Variants of a minibinder against TsaE

The target was the tRNA threonylcarbamoyladenosine biosynthesis protein TsaE from a Gammaproteobacteria bacterium.

Target sequence: MKPLLSESETKNFGFKLAECLCNSPVKSSVIYLKGDLGSGKTTFAKGFLDGMGFLGNVTSPTYTLIEIYNTRVYDVYHIDLYRIDTRKEIIELELHEEPVSSNPFIFLIEWPERGIPDILPPDLEIIFSLGQLSNQRIPDVACNSKKLGNILNCWLK

Starting binder sequence: SDEAVKAELLRIMRRLARRGYTAQEIQQAMERRMEELGLGESQKRRMSVFVVKWLIFFRAKVPRDR

Structure prediction before any mutation:
């Protein structure tokens, strides 16, 4: 993948994905955000929520584990599993099940490796790594769902 | 106790859901309520999980007031 050269580019990367989803018939998606601390996961999530129409301040939900955003098209569940210590905690969250609401939804999960295999499998995985320059981030994208084929064309063109 | 706090939060969440507040609005209100109750960090985390699970799995089942 082409490097993201700034925080603004990383935010725009998230913003574009959200726009593509909002303009699509996709009802749900589980998106994994992987990468080390400071790799751009939360910056991407801020851009994504901005693209969904949320204009407030977004921080990683490390303390609360889950933050719920009722946006125009999707109910977005921003999840951060960084501080999960035990499998009992993961199971208690019940993230292997879809929300009961009839609304379209997105699970946006940071640190999903702390919850596997007890969380919903991903439709999309994004792995952020640091580039050669301190402000560079390199995204690697893996799509695990045929329903997102048109999304990838819209987002990554 | 956890059970007493859960009962208090559940009562409030059901009331807000009947009045049509969104899951996001209810979550924010419960976070404020937990601060008012002075919960310790461990208990607050357990109650935050309880609140979020209810919002994800049960809020939509609450009938709305007319």
């Amino acid at each position: 993948m082409k490097p993201l050269l700034s925080e603004s580019e990383t935010k725009n990367f998230g913003f574009k994905l959200a726009e593509c989803l909002c303009n699509s018939p996709v009802k749900s998606s589980v998106i994994y955000l992987k990468g080390d601390l400071g790799s751009g996961k939360t910056t991407f999530a801020k851009g994504f929520l901005d693209g969904m129409g949320f204009l407030g301040n977004v921080t990683s939900p490390t303390y609360t584990l889950i933050e719920i955003y009722n946006t125009r098209v999707y109910d977005v569940y921003h999840i951060d599993l960084y501080r999960i210590d035990t499998r009992k905690e993961i199971i208690e969250l019940e993230l292997h099940e879809e929300p009961v609401s009839s609304n379209p939804f997105i699970f946006l999960i940071e640190w999903p490796e702390r919850g596997i295999p007890d969380i919903l499998p991903p439709d999309l995985e994004i792995i952020f790594s640091l580039g050669q320059l301190s402000n560079q981030r390199i995204p690697d994208v893996a799509c695990n769902s045929k329903k997102l084929g048109n999304i990838l064309n819209c987002w990554l063109k | 106790s956890d059970e007493a706090v859960k009962a208090e939060l559940l009562r409030i969440m059901r009331r807000l859901a009947r009045r049509g507040y969104t899951a996001q609005e209810i979550q924010q209100a419960m976070e404020r309520r937990m601060e008012e109750l002075g919960l310790g960090e461990s208990q607050k985390r357990r109650m935050s999980v309880f609140v979020v699970k209810w919002l994800i799995f049960f809020r939509a089942k609450v009938p709305r007031d007319r």

None of these binders was made or assayed; all structures and effects on binding are computed predictions.

The first variant carried the binder replacements p.Gln24His and p.Lys53Arg and was predicted to improve binding. In helix 2, Gln24 had rested against target Ile68 and Tyr69; His24 lay against Phe54 and Tyr69, and its side-chain hydrogen bond went to the backbone of Ile68 instead of Asn70. A ring may suit these aromatic neighbours. In helix 3, Arg53 kept the lysine's salt bridge to target Glu94 and hydrogen bond to the Glu92 backbone, but lost its packing there. Neither replacement was isolated, and both were carried forward in the parent, the best design so far.

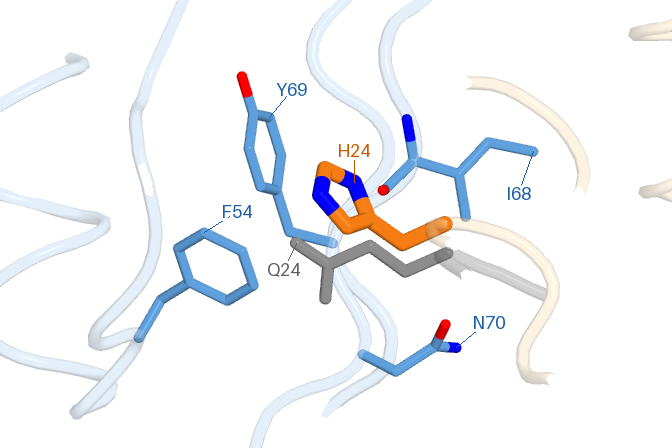
Binder p.Gln24His, with the old side chain in gray, the new one in orange, and target Phe54, Ile68, Tyr69 and Asn70 in blue. The close-ups each come from a single predicted structure, whose polar contacts are dashed; the text goes by what most predictions agree on, which may be fewer bonds.

Combining p.Gln28Gly with p.Ser48Thr reduced predicted binding, and the parent was kept. In helix 3, Thr48 settled against target Thr64, which serine had only grazed, but Gly28 in helix 2 gave up a hydrogen bond to target Glu67. Binder His24 bonded to Glu67 instead, losing its bonds to Ile68 and Asn70. Glycine may also have loosened the helix.

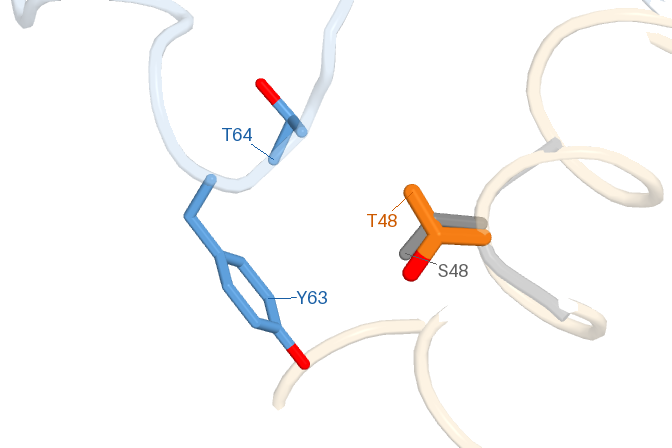
Binder p.Ser48Thr beside target Tyr63 and Thr64.

The pair p.His24Tyr and p.Phe57Leu was expected to hurt and was not retained. Tyr24 still met target Phe54 and Tyr69 but made neither of the histidine's hydrogen bonds. In helix 3, Phe57 had spanned target Glu94, Glu97 and Val100, whereas the smaller leucine scarcely reached Val100. The backbone hydrogen bond between binder Ile56 and target Val100 also disappeared.

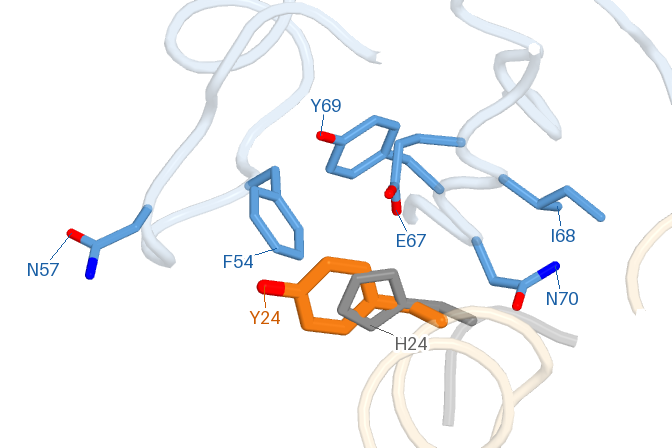
Binder p.His24Tyr with target residues including Phe54, Ile68, Tyr69 and Asn70.

Together, p.Ile56Arg and p.Phe57Trp were predicted to impair binding, so the parent stood. Arg56 stayed against target Tyr77 but exchanged the isoleucine's Pro99 contact and Val100 backbone bond for hydrogen bonds to the Leu93 and Glu97 backbones. Trp57 touched only Val100. The binder shifted, forming salt bridges elsewhere while its residues 22 to 24 lost contacts with target Ile68 and Asn70. The new polar contacts apparently did not compensate.

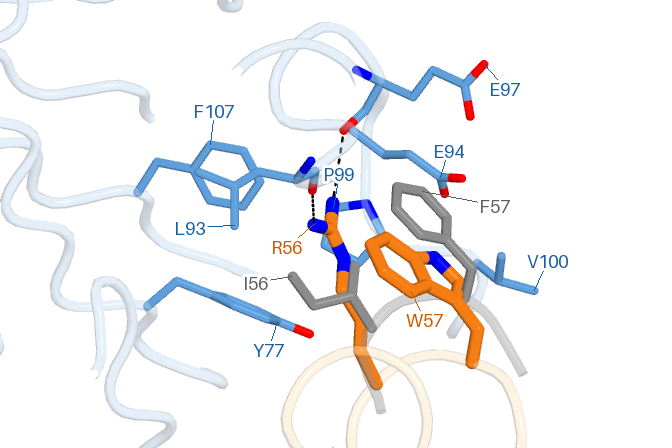
Binder p.Ile56Arg and p.Phe57Trp near target Tyr77, Leu93, Glu97, Pro99 and Val100.

On its own, p.Gln27Met was predicted to be severely damaging and was dropped. From helix 2, Gln27 had hydrogen-bonded to the backbone of target Ile66 and Ile68 while lying against Glu67. The variant could not be placed reliably on the target. Methionine is similar in size but has no amide, which suggests that those hydrogen bonds were an important anchor.

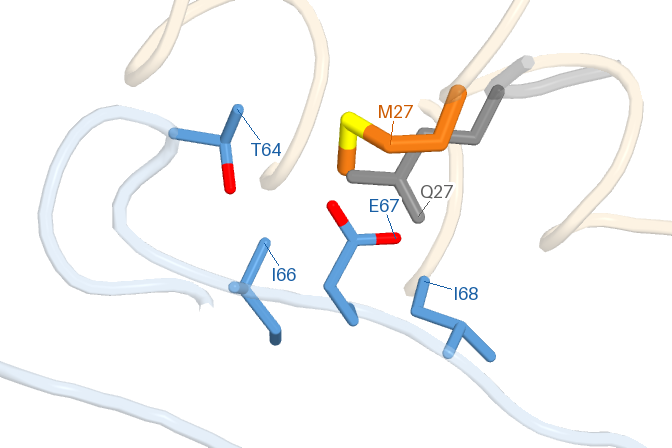
Binder p.Gln27Met with target Thr64, Ile66, Glu67 and Ile68.

Predicted binding was reduced by p.Val49Tyr, which was not kept. Val49, in helix 3, had made a hydrophobic contact with target Leu93. No dependable arrangement emerged for the tyrosine variant, so its contacts were unknown; a long, rigid ring with a polar tip may have fitted this site poorly.

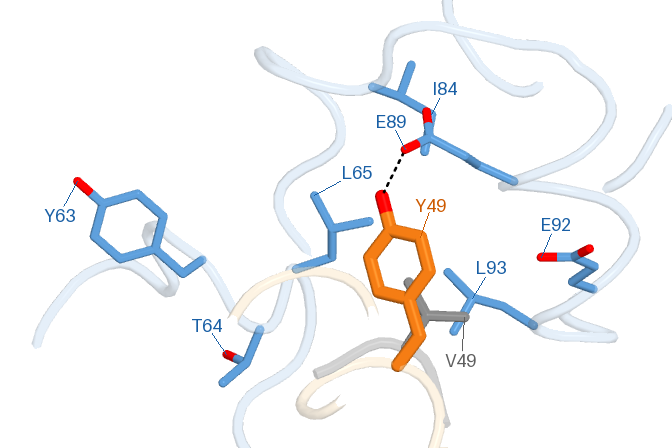
Binder p.Val49Tyr among target residues including Leu65, Ile84, Glu89 and Leu93.

The replacement p.Arg45Trp was expected to hurt greatly, and arginine was retained. In the parent, this helix 3 residue formed salt bridges with target Asp85 and Glu89 and a hydrogen bond to the Arg83 backbone. Tryptophan offers bulk without charge, and losing the match to this acidic patch plausibly explains why the binder's position became uncertain.

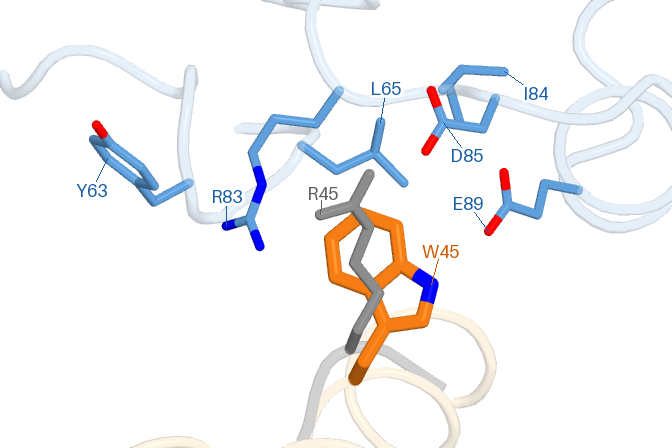
Binder p.Arg45Trp near target Tyr63, Arg83, Asp85 and Glu89.

With p.His24Val and p.Gln28Met, predicted binding was sharply reduced, and neither was adopted. The modelled complex was too uncertain for contacts to be read. Valine lacks the ring that had met target Phe54 and Tyr69, and neither new side chain could be expected to reproduce the hydrogen bonds to target Ile68 and Glu67. Their separate effects were unresolved.

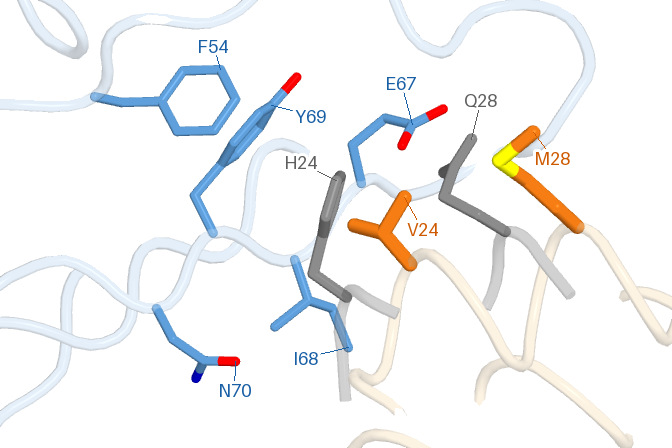
Binder p.His24Val and p.Gln28Met with target Phe54 and Glu67 to Asn70.

A variant bearing p.His24Tyr and p.Val52Thr was predicted to impair binding and was set aside. Tyr24 preserved the aromatic contacts and the bond from its own backbone to target Asn70, but not the bond to Ile68. In helix 3, Thr52 touched target Ile66 as valine had, though it brought a hydroxyl to a hydrophobic neighbour. Binder Arg45 also lost its salt bridge to target Asp85.

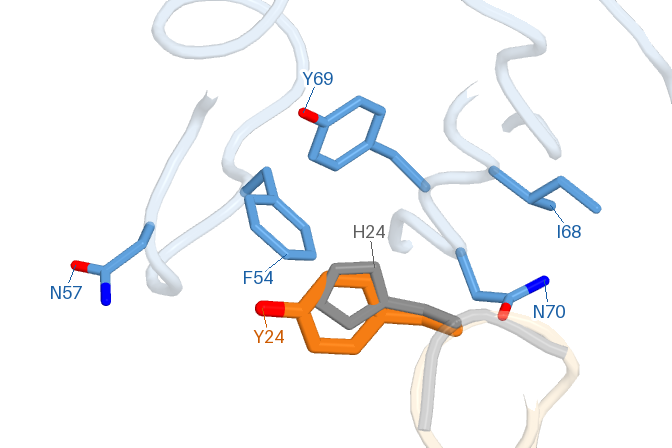
Binder p.His24Tyr beside target Phe54, Asn57, Ile68, Tyr69 and Asn70.

Pairing p.Val52Thr with p.Phe57Asp was predicted to be damaging, leaving the parent in place. Thr52 reached target Leu93 as well as Ile66, but Asp57 made no lasting contact. A short carboxylate was probably unwelcome where phenylalanine had lain across target Glu94 and Glu97. Farther away, binder His24 lost its hydrogen bonds to target Ile68 and Asn70.

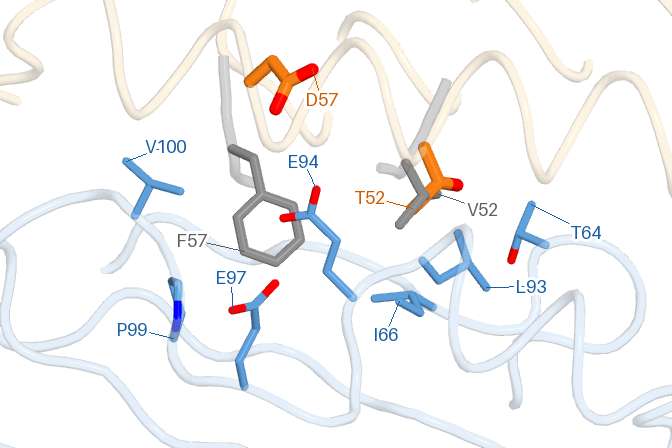
Binder p.Val52Thr and p.Phe57Asp near target Ile66, Leu93, Glu94, Glu97 and Val100.

Introducing p.His24Lys and p.Gln28His was predicted to impair binding severely, and both were discarded. No trustworthy binding mode was obtained. A flexible, charged lysine may substitute poorly for a ring beside target Phe54 and Tyr69, and His28 may not have reproduced the glutamine's bond to target Glu67, but either change could have dominated.

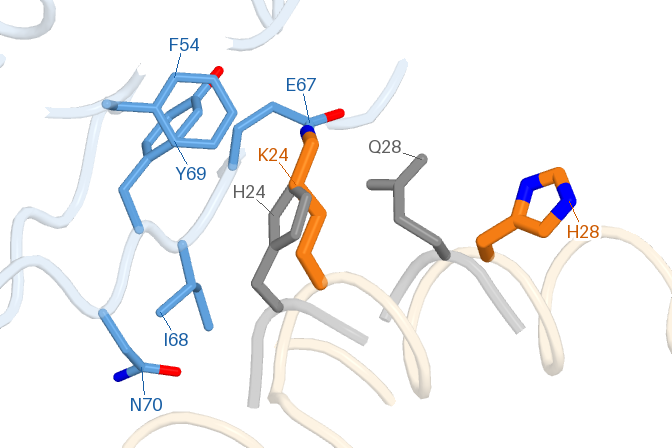
Binder p.His24Lys and p.Gln28His beside target Phe54 and Glu67 to Asn70.

The combination of p.Ser48Asp and p.Ala60Gly was expected to hurt badly and went no further. Binder Ser48 and Ala60 had only brushed target Thr64 and Val100, respectively, so the old contacts did not explain why the variant lacked a reliable placement. Added negative charge near an acidic surface, or a glycine weakening helix 3, might have contributed.

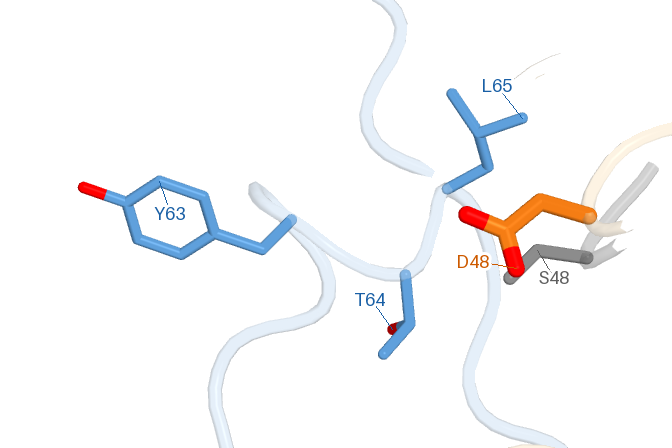
Binder p.Ser48Asp with target Tyr63, Thr64 and Leu65.

The single replacement p.His24Glu greatly reduced predicted binding, and histidine stayed. The variant's orientation on the target was unresolved, but here the effect belonged to position 24 alone. Because the similarly shaped, neutral glutamine had been accommodated in the starting design, negative charge beside target Phe54 and Tyr69, with Glu67 nearby, was a likely cause.

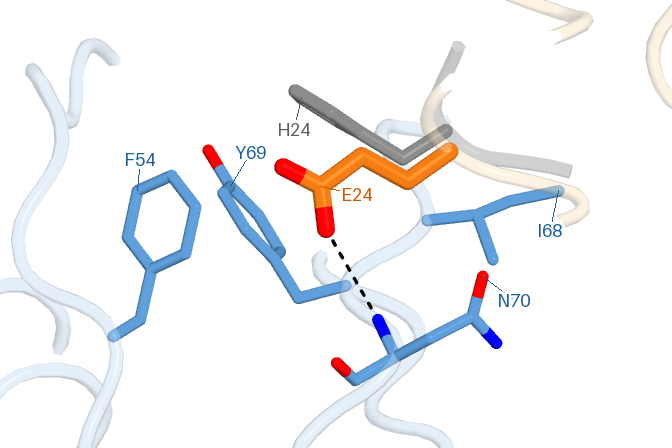
Binder p.His24Glu with target Phe54, Ile68, Tyr69 and Asn70.

Made alone, p.Phe57His was predicted to impair binding and was not carried forward. Histidine kept the contact with target Glu94 but lost those with Glu97 and Val100. The backbone bonds from binder Ile56 to target Val100 and from binder His24 to target Asn70 also lapsed. A smaller, more polar ring seemed to cover this target loop less well.

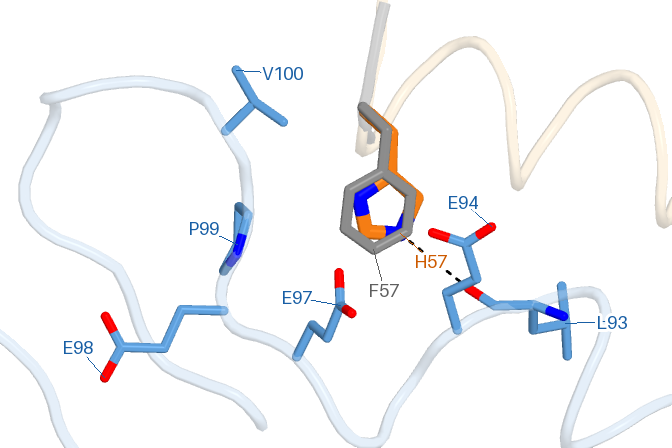
Binder p.Phe57His near target Leu93, Glu94 and Glu97 to Val100.

The variant with p.Ala23Tyr and p.Leu55Asp was predicted to be highly damaging, and the parent remained. Ala23 in helix 2 and Leu55 in helix 3 had both pressed against target Ile68. The new complex could not be modelled with confidence. Tyrosine may have crowded that isoleucine, while aspartate would have put a charge against its nonpolar surface.

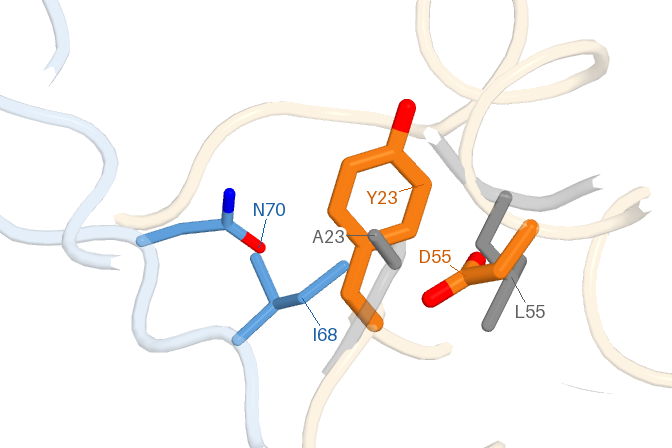
Binder p.Ala23Tyr and p.Leu55Asp with target Ile68 and Asn70.

When p.His24Tyr was joined by p.Val52Tyr, predicted binding was reduced, and the pair was rejected. Tyr52 extended beyond target Ile66 to Ile68, Tyr77 and Leu93, and hydrogen-bonded to the Leu93 backbone. However, binder Ile56 lost contact with target Tyr77 and Pro99, perhaps displaced by the ring, and Tyr24 lacked the histidine's hydrogen bonds. Tyr24 was never examined alone, so the cost could not be assigned to either tyrosine.

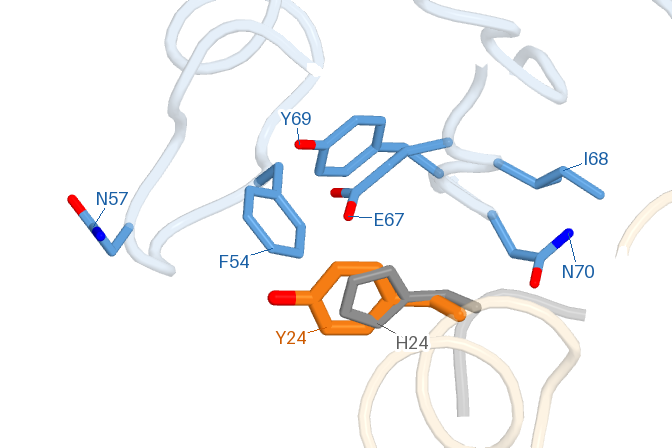
Binder p.His24Tyr near target Phe54, Asn57 and Glu67 to Asn70.

The replacement p.Val49Ile was predicted to be advantageous, and this variant became the parent. Valine had touched only target Leu93, whereas isoleucine also reached Leu65, Glu89 and Glu92. Farther along helix 3, binder Phe57 gained contact with target Pro99, and binder Ala60 and Lys61 with target Val100. One extra carbon probably filled spare room without the bulk or polarity of the tyrosine tried earlier.

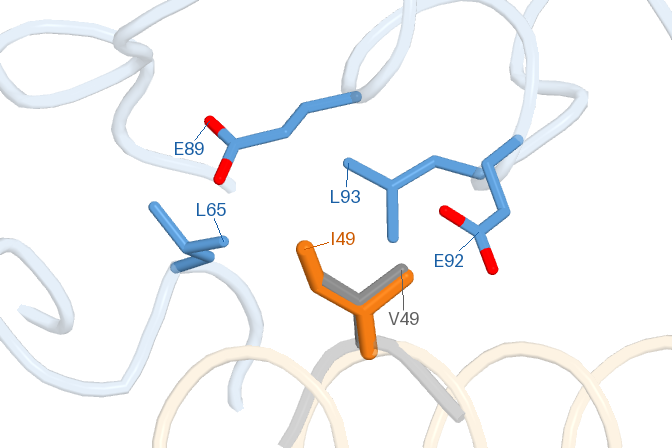
Binder p.Val49Ile among target Leu65, Glu89, Glu92 and Leu93.

Adding p.Phe58Asp and p.Arg59Lys was expected to help, and both were retained. Neither helix 3 position made a persistent target contact before or after. Elsewhere, binder Thr22 lost a hydrogen bond to target Asn70, and binder Lys61 lost its contact with target Val100. The contacts therefore did not explain the gain, and neither replacement could be credited separately.

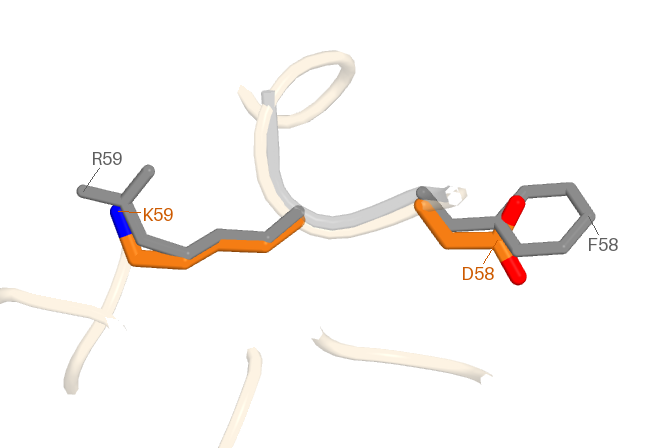
Binder p.Phe58Asp and p.Arg59Lys, with no target residue near enough to be drawn.

The best design overall combined p.Gln24His, p.Val49Ile, p.Lys53Arg, p.Phe58Asp and p.Arg59Lys. Its predicted binding was greatly improved over that of the starting design, and its interface was modelled with confidence.

Final binder sequence: SDEAVKAELLRIMRRLARRGYTAHEIQQAMERRMEELGLGESQKRRMSIFVVRWLIFDKAKVPRDR

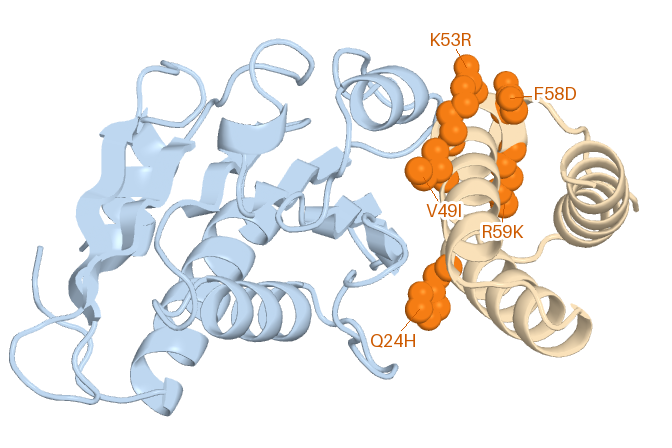
The whole final complex, with the target in pale blue, the binder in pale orange and the side chains that differ from the start as orange spheres.

Overall, the predictions favored a binder whose helix 2 hydrogen-bonded along the target strand from Ile66 to Asn70. This called for a glutamine amide at binder position 27 to meet the strand's backbone, and a histidine at 24 that could both hydrogen-bond and lie against target Phe54 and Tyr69. A small Ala23 and a hydrophobic Leu55 shared target Ile68. Along helix 3, the preferred side chains were largely nonpolar: isoleucine at 49 against target Leu65 and Leu93, valine at 52 against Ile66, isoleucine at 56 against Tyr77 and Pro99, and phenylalanine at 57 across Glu94, Glu97 and Val100. Positive charges complemented the target's acids, with binder Arg45 meeting Asp85 and Glu89, and binder Arg53 meeting Glu94.

The clearest things to avoid, as judged by predictions for single replacements in the binder, were negative charge at 24, loss of the amide at 27, exchange of Arg45 for a neutral aromatic, a ring as large as tyrosine at 49, and a smaller polar ring at 57. Paired replacements argued less directly against aspartate at 48, 55 or 57, arginine at 56, and glycine within the helices. New contacts generally did not improve predicted binding when they came with the loss of His24's hydrogen bonds to the target strand.